# A nanobody against Arabidopsis phosphoserine phosphatase

A tyrosine sits among isoleucine and valine side chains on the metal-independent phosphoserine phosphatase (IPSP) of Arabidopsis thaliana, forming a greasy patch beside a helix rich in charged residues. This is the site that a 126-residue nanobody is modelled to cover.

Target sequence: MGHEWIDAEREFKWSEDVKVESEVTEIVLVRHGETTWNAAGRIQGQIESDLNEVGLKQAVAIAERLGKEERPVAVYSSDLKRAKDTALMIAKTCFCPEVIEVPDLKERHVGSLQGLYWKEGAEKEPEAYSAFFSSQNDLEIPGGGESFDQLADRSMDALEQIAKKHKGERVIVVTHGGVLRAIYLRITQASSAGKLLNASVNVVHLRDQKWIIDSWSDVSHLSSVGFLQRGFDGDAKP

Starting binder: EVQLVESGGGVVQPGGSLRLSCAASGFTFSDYALYWYRQAAGIERELIASIYRGFSTDYVDSVKGRFTISRDNSENTMYLQMNSLRAEDTGLYYCAKEHWRVFDSSGHTTEYFDYWGQGTLVTVSS

A model of the two together, with the target as the first chain:
């Protein structure tokens, strides 16, 4: 059985009526797999923590899912190890031998909260805790932490630069709950991004210079592996 | 051709001030985040300050409160105002447009996507 050939009448009609669909850049945003500090309810921010056994299995599960989908042209990651380790698993399965490290995709610096357990944050660092949950977008978290605006500006700038390199293409980007929340809120202008689960798949499209959420917080590939139900919940919900 | 040209370095006593400039050409300046790095002898380049399209800024802890990054999109120029300089601030200062790296499964960097200028030398000495 041969290939479908272009005939003169079909080609002539197509050239007269050709409406090229606007190029769609597809960015598959992934929250890294579960870490030891995620499982312990401990605030990481920019402090390193390793993927745990569940997190490694989650990385395999998401790599297998993405390996069955349209092959991405590149894999991007934050510079934090938990994201890089997740991205390396995906890159292996998707036949991308290298990962592109993007430091501006690192998790929010959350100041003096970093290293604390979530349950002790309000007592031990009340000012930083209040700042993290504040609706004041330019409020920096005490202890060298970032405001929401600082996080969101660097997150969106990184996303835009990736999209510029990949017009009409599909790429994978592994990052963090805070970064995903910031991207979602900047694209949608919503008041909440919902829960951002470890190893979730979150798909955005860029078409005609407009960002569109295609799907968000998809964990369907994790049914046999499991995931922490609490997720990242930076919308002031314990 | 993308060009980034640093200037404004020099010799200064501890507690002094300097203002660095980064003149840019060959790209749409306002479309990009911009960065300052420094490199002391025998040490890897260190990111010290960032400024984004929305004019948000970010700093490494060792310079926060002392250094101020700014940009003038009409002049395609970024600045670093350095106050209360210390001996440990001595080094070669670079501006950059992108600072992405490629790494393999062993963790080794295989190439850079960064654009660097020539650097400008800052010496803080008594």
């Amino acid at each position: 059985m041969g290939h479908e050939w272009i005939d003169a009448e079909r080609e002539f009609k197509w050239s007269e009526d050709v409406k090229v669909e606007s190029e769609v850049t597809e960015i598959v945003l992934v929250r890294h797999g579960e870490t030891t500090w995620n499982a312990a309810g401990r605030i990481q921010g920019q402090i390193e923590s390793d993927l745990n056994e569940v997190g490694l299995k989650q990385a395999v599960a998401i790599a297998e899912r993405l390996g069955k989908e349209e092959r991405p042209v590149a894999v991007y990651s934050s510079d934090l190890k938990r994201a890089k380790d997740t991205a390396l698993m995906i890159a292996k399965t998707c036949f991308c031998p290298e990962v592109i490290e993007v430091p501006d995709l690192k998790e929010r610096h959350v100041g003096s909260l970093q290293g604390l357990y979530w349950k002790e944050g309000a007592e031990k660092e009340p000012e930083a805790y209040s700042a993290f949950f504040s609706s004041q977008n330019d409020l920096e978290i005490p202890g060298g932490g970032e405001s929401f605006d600082q996080l969101a500006d660097r997150s969106m700038d990184a996303l835009e630069q990736i999209a510029k390199k990949h017009k009409g293409e599909r790429v994978i980007v592994v990052t963090h709950g805070g970064v995903l929340r910031a991207i979602y809120l900047r694209i949608t202008q919503a008041s909440s991004a919902g829960k951002l689960l470890n190893a979730s798949v979150n798909v955005v499209h860029l078409r005609d210079q407009k960002w569109i959420i295609d799907s968000w917080s998809d964990v369907s590939h994790l049914s046999s592996v499991g995931f922490l139900q609490r997720g990242f919940d930076g919308d002031a919900k314990p | 051709e993308v060009q980034l040209v640093e200037s404004g370095g020099g010799v200064v006593q501890p507690g002094g001030s300097l203002r660095l400039s980064c003149a840019a050409s060959g790209f749409t300046f306002s479309d990009y985040a911009l960065y300052w790095y420094r490199q002391a002898a025998g040490i890897e380049r260190e990111l010290i300050a960032s400024i984004y399209r929305g004019f948000s800024t970010d700093y490494v802890d060792s310079v926060k409160g002392r250094f101020t990054i700014s940009r003038d999109n009409s002049e395609n120029t970024m600045y670093l105002q350095m106050n209360s300089l210390r001996a440990e601030d001595t080094g070669l200062y670079y501006c950059a447009k992108e600072h992405w790296r490629v790494f393999d499964s062993s963790g080794h960097t295989t190439e850079y996507f960064d654009y660097w200028g020539q650097g400008t030398l800052v010496t803080v000495s008594s």

Residues are numbered sequentially along each chain, not by an antibody scheme. All structures and binding outcomes here are computed, not measured.

## The aromatic residues of CDR2 and CDR3

Step 1 is F103K. Binder F103, in CDR3, lies against target K84, L88, V99 and E101, and pairs its backbone with V99. Is the variant expected to keep, gain or lose binding?

Result: It is likely to lose a great deal, and the start remains the current lead. No reliable pose emerges. Lysine probably cannot replace the ring's nonpolar surface, and target K84 may repel it.

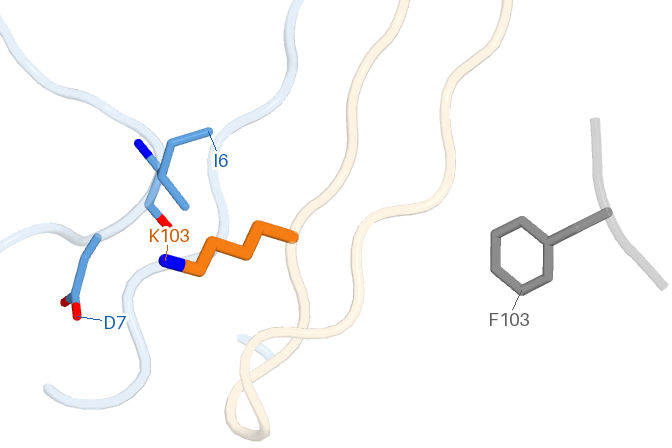
F103K near target I6 and D7, with the old binder overlaid, the old side chain gray, the new one orange and target residues blue. The close-ups each come from a single predicted structure, whose polar contacts are dashed; the description keeps to bonds found in a majority of the models.

Step 2 combines Y52N and W100N. Binder Y52, in CDR2, hydrogen-bonds to target D104 and rests against D153, R154 and D157. Binder W100, in CDR3, nestles among target Y76, I100, V102, Q161, I162 and K165. Does the target get a stronger partner?

Result: No, a far weaker one is predicted, with no dependable placement. Shrinking both rings presumably removes much buried surface, though their shares cannot be separated.

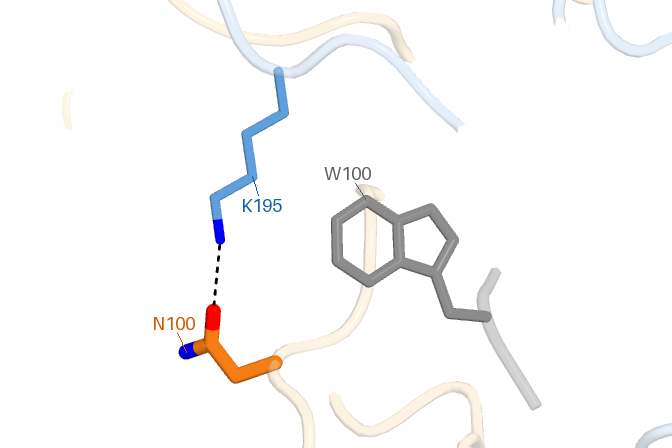
W100N and target K195, with the old binder overlaid.

Step 3 pairs Y52D, at the binder tyrosine facing the target's aspartates, with F103W, at the ring beside target L88. Does the binder hold on more or less avidly?

Result: Far less avidly, the model suggests, and its position becomes uncertain. Aspartate may be repelled by its acidic neighbours, and tryptophan may be too bulky. Either could be responsible.

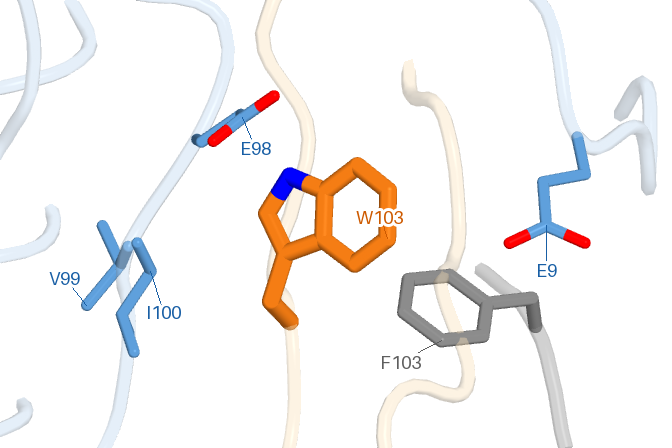
F103W and target E9, E98, V99 and I100, with the old binder overlaid.

Step 4 makes F55G and F103Y. Binder F55, in CDR2, has no persistent target contact, while F103 lies between the target's K84 helix and V99 strand. Does this variant retain less affinity than the current lead?

Result: No, it is predicted to hold more, and both substitutions carry forward. Y103 keeps the ring's contacts and adds a hydrogen bond to target S77. G55 grazes target D153, while binder S56 gains hydrogen bonds to target D149 and D153. The new hydroxyl, a more pliable CDR2, or both may help.

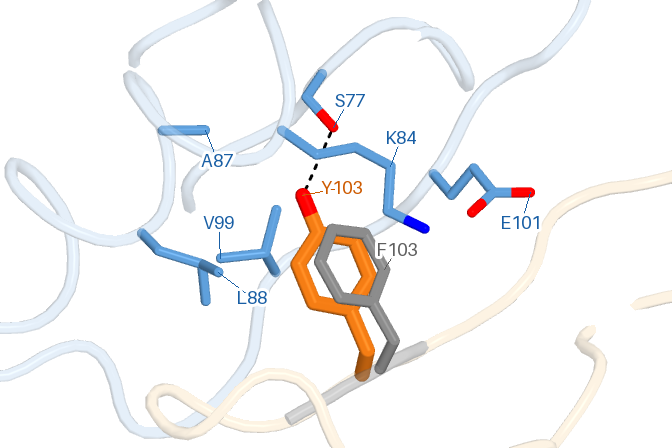
F103Y among target S77, K84, A87, L88, V99 and E101.

## Around target D157 and the L88 helix

Step 5 is R53N. Binder R53, in CDR2, leans on target D157 and E160, holding D157 through a salt bridge and a backbone hydrogen bond. Does binding go down?

Result: No, predicted binding stays about level, and the current lead keeps R53. Asparagine loses the bridge but preserves the backbone bond and packing with D157. Shifts elsewhere, including a new bridge from binder D58 to target R154, may compensate.

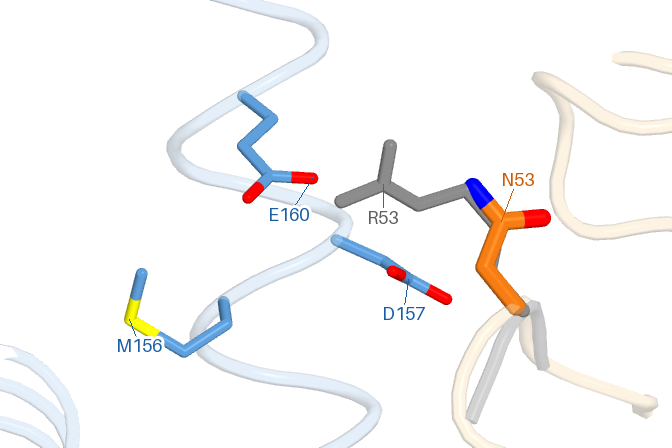
R53N beside target M156, D157 and E160.

Step 6 is D104W. The binder's own D104, in CDR3, only brushes target L88, P97 and E98. Is binding enhanced?

Result: No, it is greatly diminished in the prediction, which yields no trustworthy pose. Such light contacts do not explain the loss. Tryptophan may crowd the interface or reshape the loop.

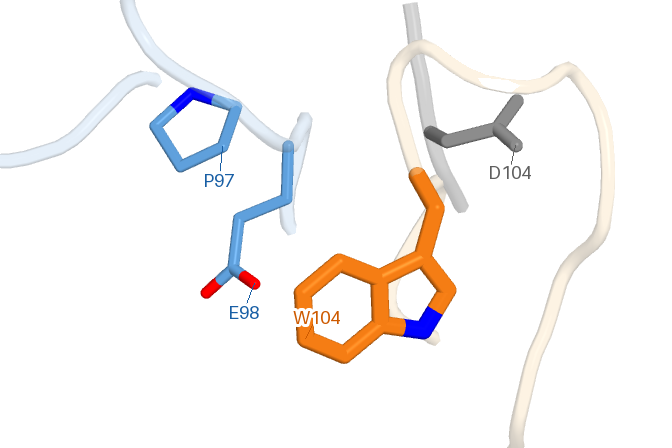
Binder D104W beside target P97 and E98.

Step 7 joins A33T and Y103F. Binder A33, in CDR1, just reaches target D157, and Y103 hydrogen-bonds to target S77. Should the variant keep, gain or lose binding?

Result: It is expected to lose heavily, with no settled pose. Phenylalanine is tolerated at 103 in the start, so crowding by the branched threonine is a plausible cause, but neither substitution is tested alone.

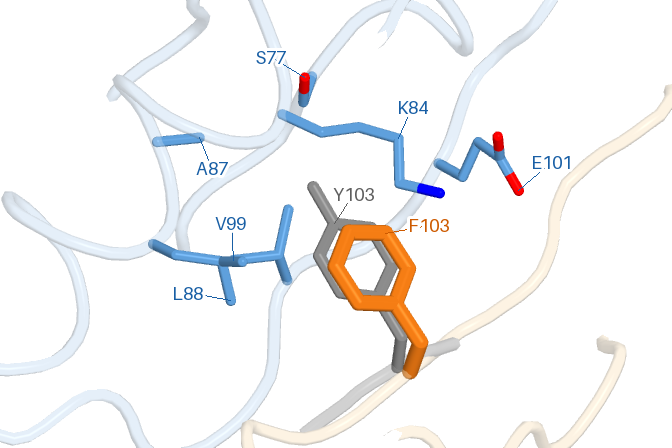
Y103F among target S77, K84, L88, V99 and E101.

## The acidic patches at target E146 and D104

Step 8 is D58N. Binder D58, in CDR2, sits close to target E146, another negative charge. Does this make a stronger partner than the current lead?

Result: Yes, a far stronger one is predicted, and it becomes the current lead. N58 hydrogen-bonds to target E146 and Q150. An amide of nearly the same size apparently turns repulsion into attraction.

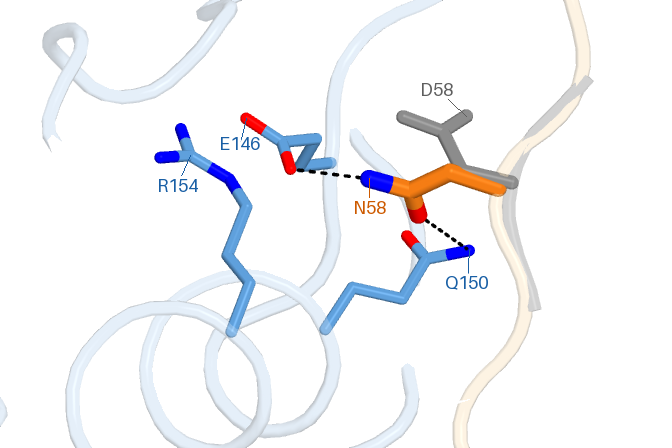
D58N beside target E146, Q150 and R154.

Step 9 is H99K. Binder H99, in CDR3, rests on target P103. Does the variant bind more or less avidly?

Result: Slightly less avidly, by the computation, so histidine stays. Lysine only skims P103, and the poorer packing may account for the dip.

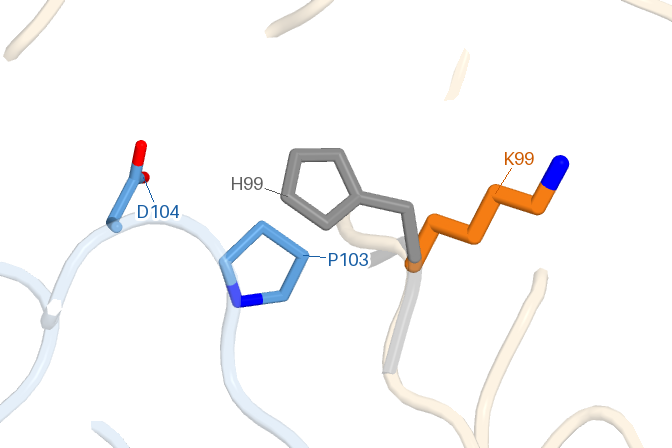
H99K beside target P103 and D104.

Step 10 is H99R, replacing the same binder histidine against target P103. Does this variant retain less affinity?

Result: No, it is modelled to hold slightly more, and R99 carries forward. Arginine keeps the P103 packing and forms a salt bridge with target D104. Since lysine has the same charge, arginine's reach and flat tip probably matter. Nearby target K106, also positive, may limit the gain.

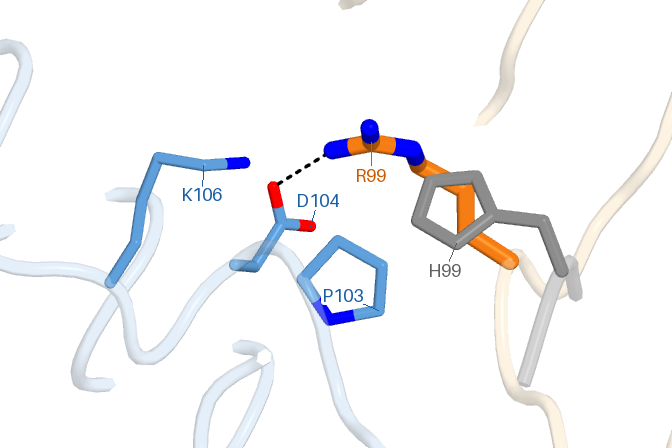
H99R beside target P103, D104 and K106.

## Along the target helix from D149 to K165

Step 11 is D31S. Binder D31, in CDR1, forms a salt bridge with target K164 and a backbone hydrogen bond to Q161. Does binding drop?

Result: Yes, predicted binding falls sharply, and the binder cannot be placed reliably. Serine has no charge to offer K164, suggesting that the bridge helps anchor CDR1.

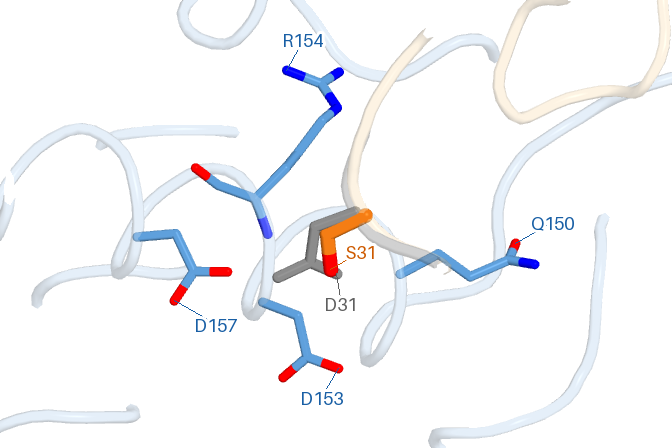
D31S and target Q150, D153, R154 and D157, with the old binder overlaid.

Step 12 combines N58K and R99Q. Binder N58 hydrogen-bonds to target E146 and Q150, while R99 engages target P103 and D104. Does the pair enhance binding?

Result: No, modelled binding is diminished. K58 bridges to target E146 but approaches the positive R154 and lacks asparagine's hydrogen bonds. Q99 loses the D104 bridge and only grazes target E101 and P103. Either change could outweigh the new charge pair.

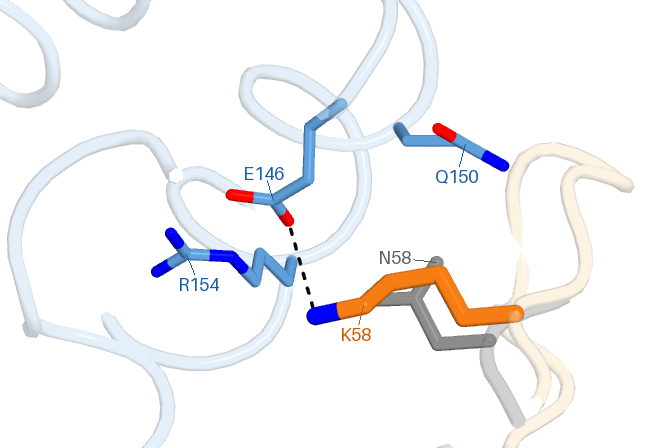
N58K beside target E146, Q150 and R154.

Step 13 makes R53H and T109A. Binder R53 contacts target D157 and E160, while T109, in CDR3, lightly meets target K84. Is binding expected to be kept, gained or lost?

Result: A clear loss is predicted. H53 keeps only the backbone bond to D157, and A109 has no lasting contact. Binder Y103 also trades partners, losing target S77 and L88. Unlike asparagine, histidine gives up the D157 packing, which may matter, although T109A could contribute.

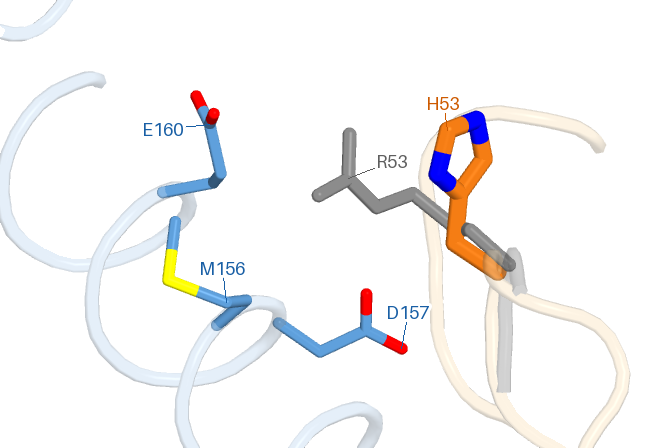
R53H beside target M156, D157 and E160.

Step 14 is R53Q alone, again replacing the binder arginine that bridges to target D157. Does binding go down?

Result: Yes, steeply in the prediction, leaving no credible pose. The lost charge is an insufficient reason, because neutral asparagine is tolerated. The contacts do not explain the difference.

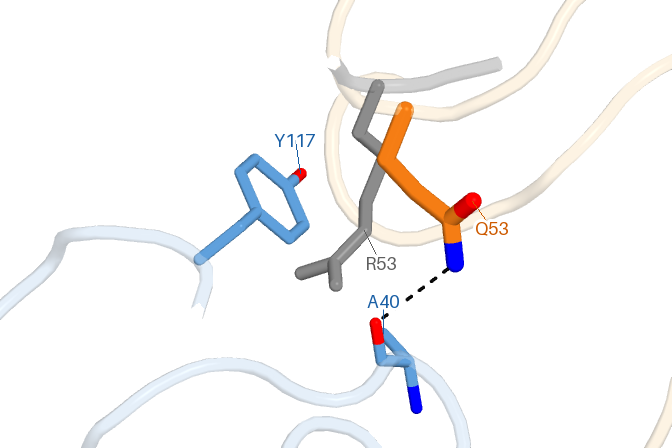
R53Q and target A40 and Y117, with the old binder overlaid.

## The whole interface

The best design comes from step 10. It carries F55G, D58N, H99R and F103Y, and is predicted to bind far better than the start.

Final binder: EVQLVESGGGVVQPGGSLRLSCAASGFTFSDYALYWYRQAAGIERELIASIYRGGSTNYVDSVKGRFTISRDNSENTMYLQMNSLRAEDTGLYYCAKERWRVYDSSGHTTEYFDYWGQGTLVTVSS

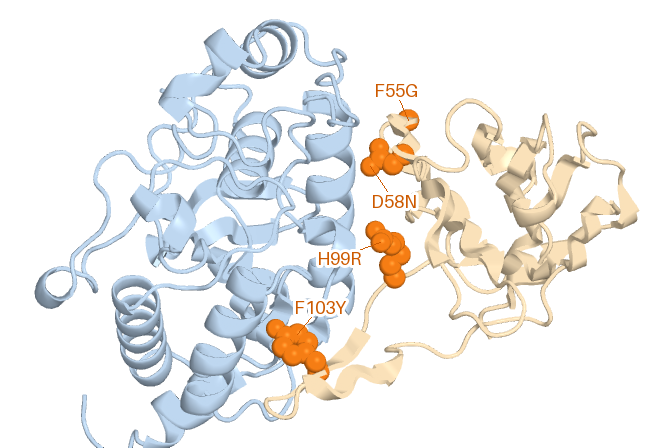
The final complex, with the target pale blue, the binder pale orange and side chains that differ from the start as orange spheres.

In CDR3, the predictions favor W100 on the patch around target Y76, and tyrosine at 103, which reaches target S77 while the loop's backbone pairs with target V99 and E101. Arginine at binder 99 adds a little.

In CDR2, they favor Y52 among the target's aspartates and, most clearly, a neutral asparagine at 58 facing target E146. Binder position 53 accepts arginine or asparagine, and glycine at 55 is supported only together with Y103. In CDR1, they favor aspartate at 31 opposite target K164.

They disfavor a negative charge at binder 58, lysine at 103 and mildly at 99, glutamine at 53, serine at 31 and tryptophan at 104. Small polar replacements for binder Y52 or W100, and threonine at 33, also look unfavorable, though that evidence comes only from paired substitutions.